The target is nicotinate ribosyltransferase.

Target sequence: MSDQVFIGHDYFNAWYVDGALKESAKPDYLNIETLMTVFPDADVYWMDDDMYDELLNGDDYPVDLRDVPLDRMRKIQ

Starting nanobody, numbered sequentially along the chain: QVQLVESGGRLVQTGGSLRLSCAASGDIFSPNFMGWFRQAPGKEREFVAAIFIRPGLIYYADSVAGRFTISRDNAKNTVALQMNSLKPEDTAIYYCAADVRTSSGKNYLYWGQGTQVTVSS

All structures here, and all gains, losses and ties, are estimated by computation rather than measured.

The first design combines N32Y in CDR1 with D99G in CDR3. The binder's Asn32 rests against target Tyr29, while its Asp99 only grazes target Asn31 and Thr34. The pair is predicted to be harmful. No reliable binding pose emerges, so neither the added ring nor the lost carboxylate can be singled out.

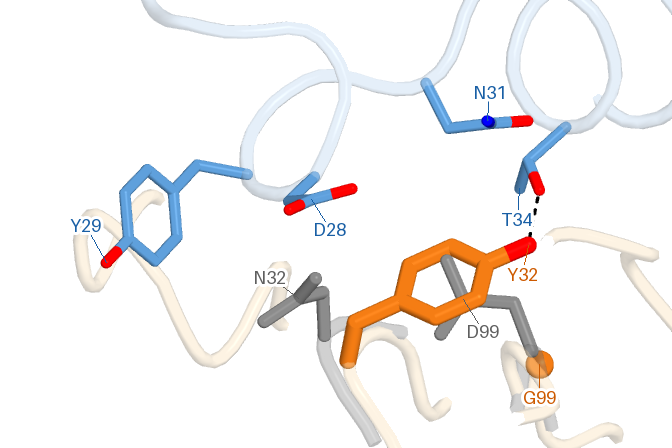
N32Y and D99G near target Asp28, Tyr29, Asn31 and Thr34, with old side chains gray, new ones orange and target residues blue. These views use one predicted model apiece and draw its polar contacts as dashes; the discussion ignores those that don't recur across predictions.

Next, N32Y comes with two CDR2 swaps, F52L and Y59F. The binder's Phe52 lies against target Trp15, Leu35 and Val38, and its Tyr59 also meets Trp15. Predicted affinity is lower, and the pose is again uncertain. Shrinking Phe52 may leave that hydrophobic patch poorly covered, though the other swaps could contribute.

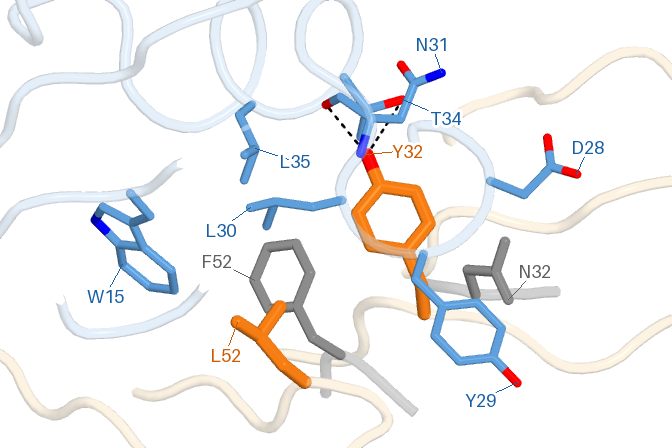
N32Y and F52L beside target Trp15, Tyr29 and Leu35.

P55Y and L57K alter CDR2, where Pro55 touches target Glu23 and Leu57 brushes target Trp15. This design is less likely to bind, by the model, and cannot be placed reliably. Losing proline may loosen the loop, or lysine may be a poor neighbor for the indole ring.

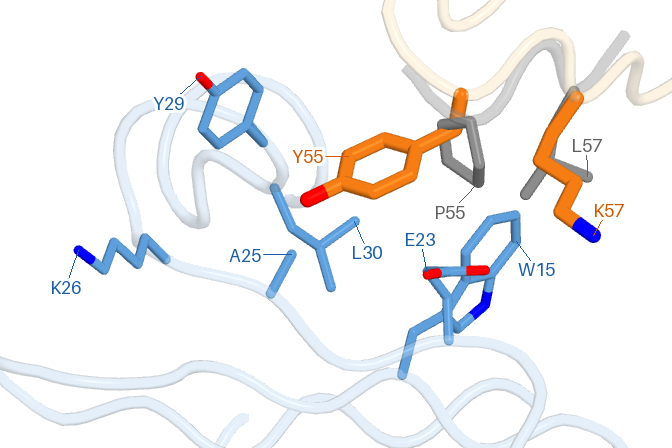
P55Y and L57K near target Trp15 and Glu23.

L109T replaces a CDR3 leucine that leans on target Thr37. Predicted affinity drops, leaving no dependable pose. Threonine is shorter and more polar, so it probably covers Thr37 less well.

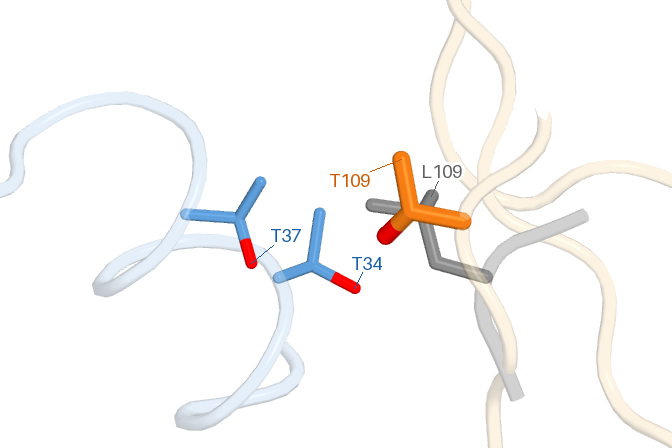
L109T beside target Thr34 and Thr37.

F33M changes a CDR1 ring lying against the target's helical Thr34 and Val38, while S104G changes a CDR3 serine with no lasting target contact. Together they are predicted to be helpful. Met33 keeps only the Thr34 contact, and Gly104 makes none consistently. Flexible methionine may fit the helix better, or glycine may relax the loop. This becomes the parent sequence, the best so far and the basis for further swaps.

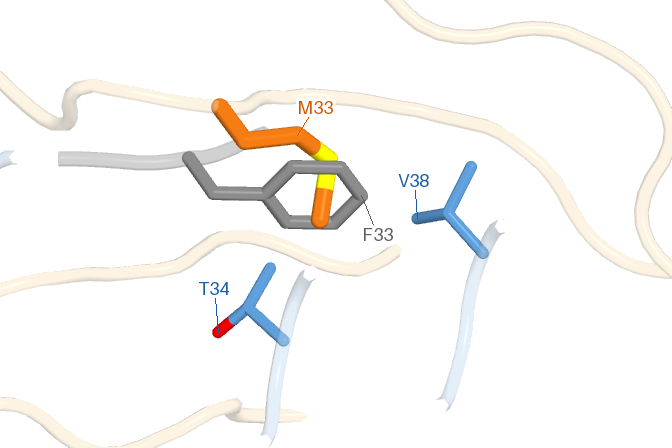
F33M beside target Thr34 and Val38.

M33N then replaces that methionine over target Thr34. The design is far less likely to bind, by the model, and has no trustworthy pose. The site probably needs nonpolar bulk, which methionine and phenylalanine supply and a short amide does not.

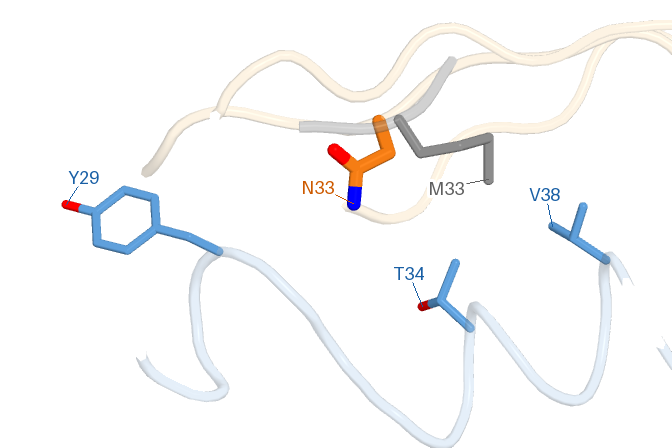
M33N near target Tyr29, Thr34 and Val38.

R54S, L57N and Y59F arrive together in CDR2. In the parent sequence, Arg54 forms a salt bridge with target Glu23, Leu57 skims target Trp15, and Tyr59 sits against target Trp15 and Phe39. The set is predicted to be harmless, with no clear gain. Ser54 hydrogen-bonds to Glu23, Asn57 to target Lys22, and Phe59 keeps the aromatic contacts. Binder Asn32 gains a hydrogen bond to the target's Asp28 backbone, while Pro55 leaves Lys22. The new bonds may offset the lost salt bridge. The parent sequence stays.

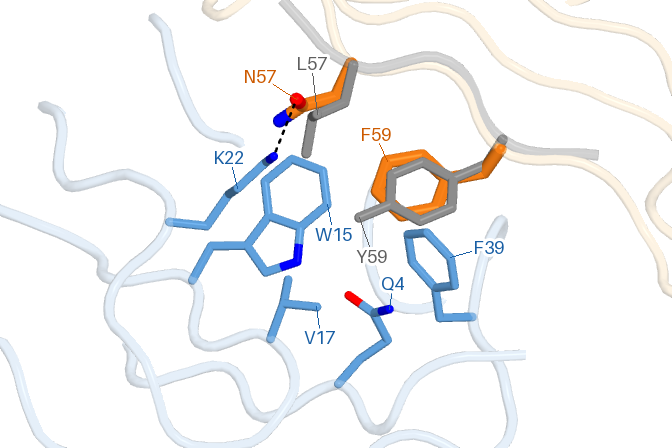
Y59F and L57N near target Trp15, Lys22 and Phe39.

F52L now appears alone, at a binder ring nestled among target Trp15, Leu35, Val38 and Phe39. Predicted affinity is lower, with no convincing pose. Leucine is also hydrophobic, so the patch likely needs phenylalanine's broad, flat surface. This swap could explain some of the earlier loss with N32Y and Y59F.

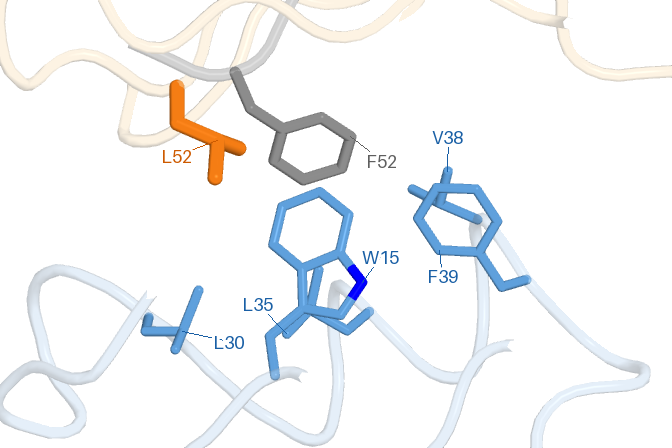
F52L among target Trp15, Leu35, Val38 and Phe39.

Y59R replaces the binder tyrosine next to target Trp15 and Phe39. The swap is predicted to be helpful. Arg59 still lies against Phe39 and adds a hydrogen bond to the target's Val38 backbone, although binder Phe37 loses touch with Val38. Arginine's length probably lets it combine packing with donation to a carbonyl at the helix end. It joins the parent sequence.

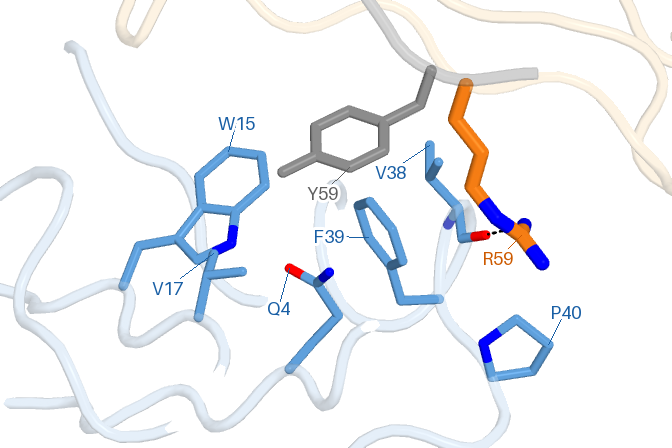
Y59R near target Trp15, Val38 and Phe39.

The next design carries R59T, R101K and L109M. Besides Arg59's hold on target Val38 and Phe39, these involve Arg101's salt bridge with target Asp28 and Leu109's contact with target Thr37. Predicted affinity is much lower. Lys101 and Met109 preserve their contacts, but Thr59 touches Trp15 instead and loses the backbone bond. The binder shifts, pulling Phe52 off Val38 and Phe39 despite new contacts elsewhere. Threonine's short reach is a plausible cause, though it is not tested alone.

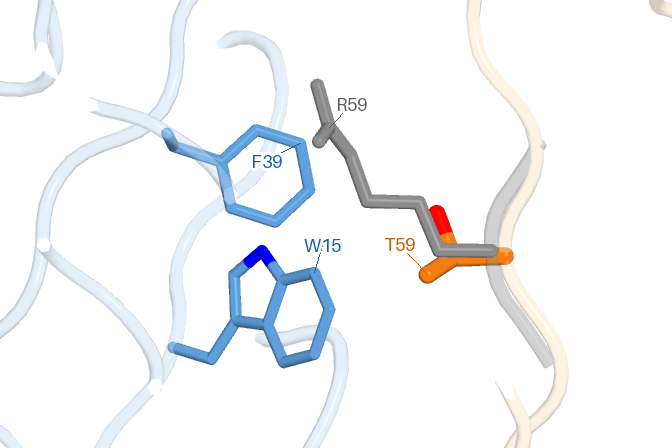
R59T near target Trp15 and Phe39, with the old binder overlaid on the new pose.

F29Y, L57I and K106P change one residue in each CDR. Binder Phe29 and Lys106 have no stable target contact, while Leu57 rests on target Trp15. The result is more likely to bind, by the model. Ile57 stays on Trp15, the other two remain without steady partners, and binder Trp111 leaves target Thr37. The contacts do not explain the gain, though isoleucine or proline might stiffen a loop. All three swaps enter the parent sequence.

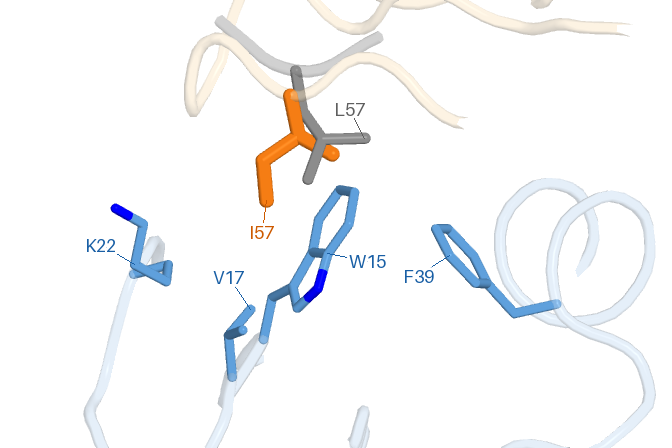
L57I near target Trp15, Val17, Lys22 and Phe39.

A50I and I57M change CDR2 residues touching target Val38 and Trp15, respectively. They are predicted to be very harmful, and no reliable pose remains. Alanine already reaches Val38, so isoleucine may crowd it, but methionine's share is unknown.

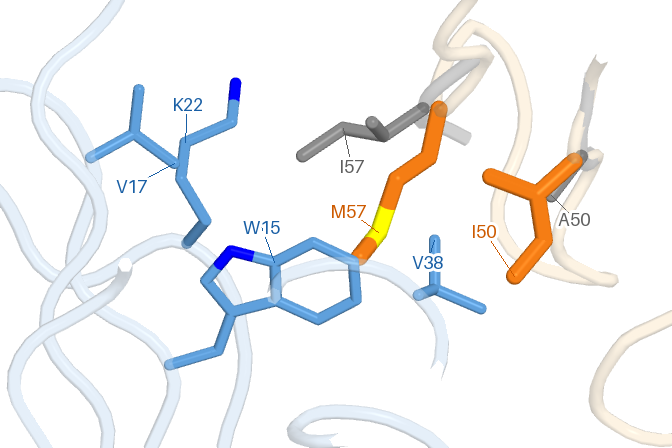
I57M and A50I near target Trp15 and Val38, overlaid on the earlier pose.

D99V replaces the binder aspartate that now sits against target Thr34. Predicted affinity falls sharply, and the placement becomes uncertain. A branched, nonpolar side chain may fit badly here, or the carboxylate may be needed to shape CDR3.

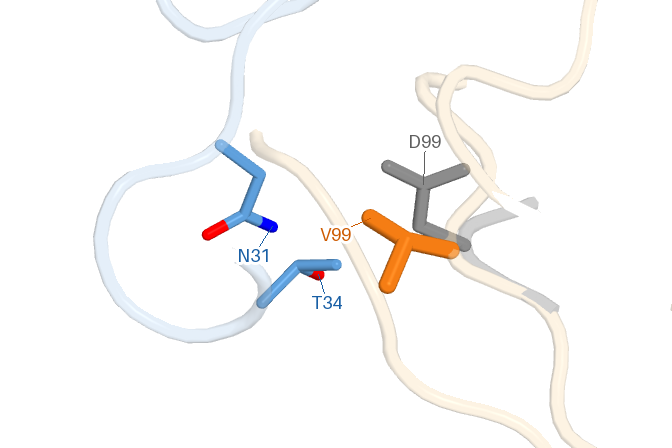
D99V near target Asn31 and Thr34, overlaid on the earlier pose.

P55I, I57L and D99N come next. Binder Pro55 touches target Trp15, Lys22 and Glu23, Ile57 meets Trp15, and Asp99 meets Thr34. By the model, this design is much less likely to bind, and it has no dependable pose. Leu57 served in earlier parent sequences, so suspicion falls more on losing proline's rigidity or aspartate's charge.

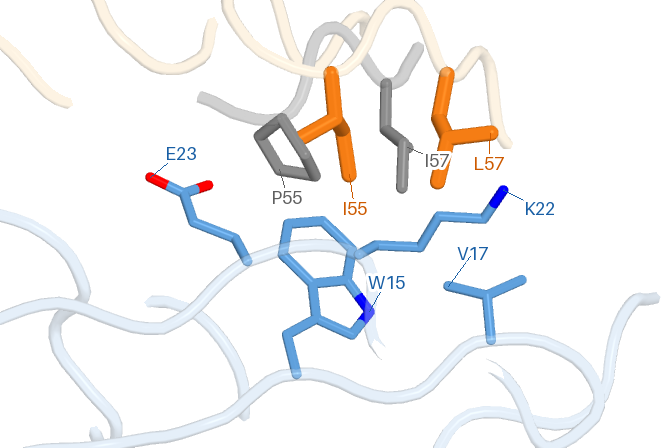
P55I and I57L near target Trp15, Lys22 and Glu23.

I57F and D99E enlarge the binder residues facing target Trp15 and Thr34. The combination is predicted to be strongly harmful. Both contacts survive, Phe57 also reaches target Phe39, and Arg59 meets target Met1, but binder Phe52 loses Thr34. The extra bulk may disturb the central fit, and keeping a negative charge at position 99 does not rescue this design.

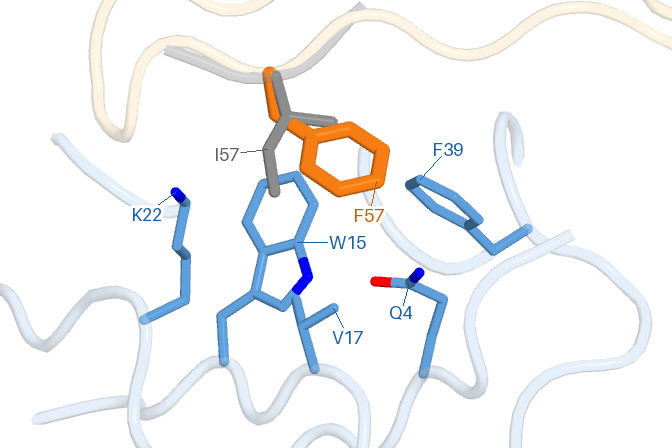
I57F near target Trp15 and Phe39.

Another design joins P55I, D99S and R101L, at binder residues touching the target's Trp15, Lys22 and Glu23, its Thr34, and its Asp28, respectively. Predicted affinity is far lower. Ile55 loses Lys22, Ser99 retains Thr34, and Leu101 has no steady partner. Binder Met33 and Phe52 also leave Thr34, and Arg54 no longer rests against Glu23. Leucine cannot complement Asp28's charge, but the widespread loosening could stem from any of the swaps.

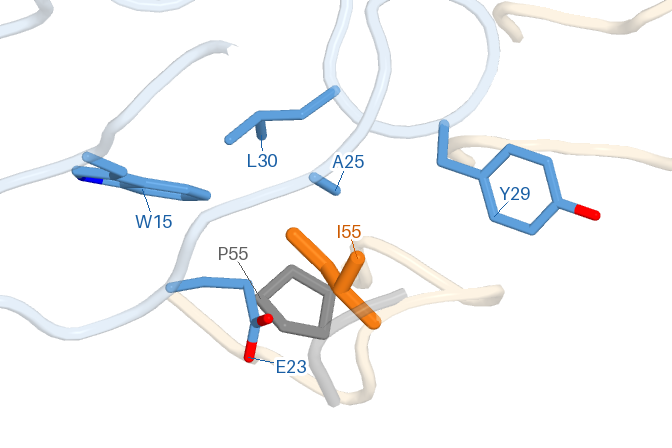
P55I near target Trp15 and Glu23, with the old binder overlaid on the new pose.

R54G, I57L and D99N replace the binder's salt-bridge partner for target Glu23 and its residues on Trp15 and Thr34. A large fall in affinity is predicted, with no credible pose. Unlike the earlier serine, glycine has no side chain to bond with Glu23. However, I57L and D99N also appeared together in another heavy loss, so glycine need not be responsible.

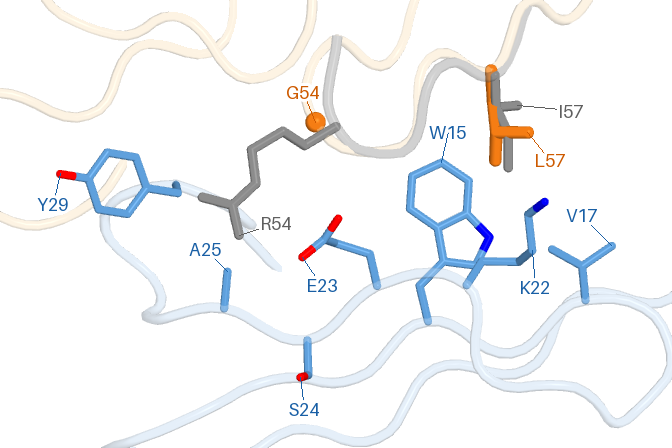
R54G and I57L near target Trp15, Lys22 and Glu23, overlaid on the earlier pose.

D99Q puts a longer, neutral amide in place of the binder aspartate on target Thr34. It is predicted to be harmful. Yet Gln99 keeps Thr34, touches Asn31 and hydrogen-bonds to the target backbone at Asp28 and Tyr29, while binder Trp111 regains Thr37. These added contacts do not explain the loss. As with valine, something about aspartate's size or charge seems to be missed.

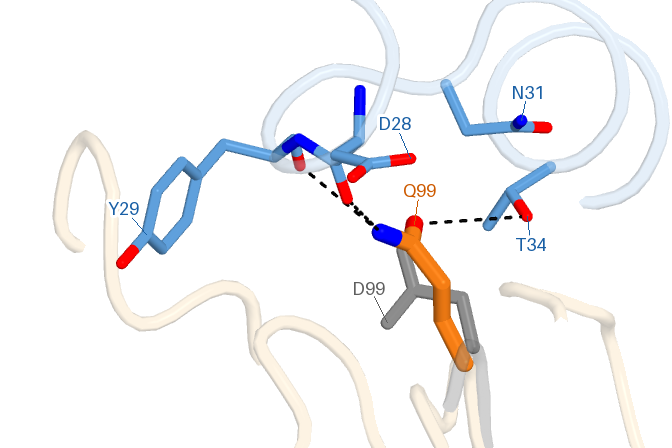
D99Q near target Asp28, Tyr29, Asn31 and Thr34.

The best design overall carries F29Y, F33M, L57I, Y59R, S104G and K106P. Its predicted affinity is much higher than that of the starting nanobody, and its modelled interface is moderately confident.

Final sequence: QVQLVESGGRLVQTGGSLRLSCAASGDIYSPNMMGWFRQAPGKEREFVAAIFIRPGIIRYADSVAGRFTISRDNAKNTVALQMNSLKPEDTAIYYCAADVRTSGGPNYLYWGQGTQVTVSS

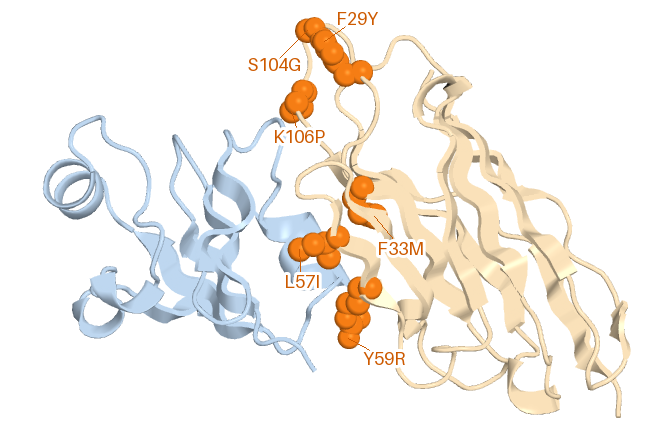
The whole final complex, with the target pale blue, the binder pale orange and side chains that differ from the start as orange spheres.

Against this target, the predictions favor covering the hydrophobic patch of Trp15, Leu35, Val38 and Phe39 with an aromatic ring at binder position 52, flanked by Pro55, Ile57 and a small Ala50. Along the target helix, they favor nonpolar side chains, with Met33 on Thr34, Phe37 and Leu109 on Thr37, and Phe47 on Val38.

Around the rim, they favor polar partners: binder Arg59 for the Val38 backbone, Arg54 or perhaps another hydrogen-bond donor for Glu23, and a basic residue at 101 near Asp28. In the final model, binder Asn32 and Asn107 also bond to the target backbone at Tyr29 and Asp28. Binder Asp99 is best kept, since every design replacing it fares worse, even with added contacts.

The clearest swaps to avoid, each tested alone, are leucine at binder position 52, asparagine at 33, threonine at 109, and valine or glutamine at 99. Tyrosine at 32, added bulk at 50 and losing Pro55 are also suspect, but only on evidence from combined swaps.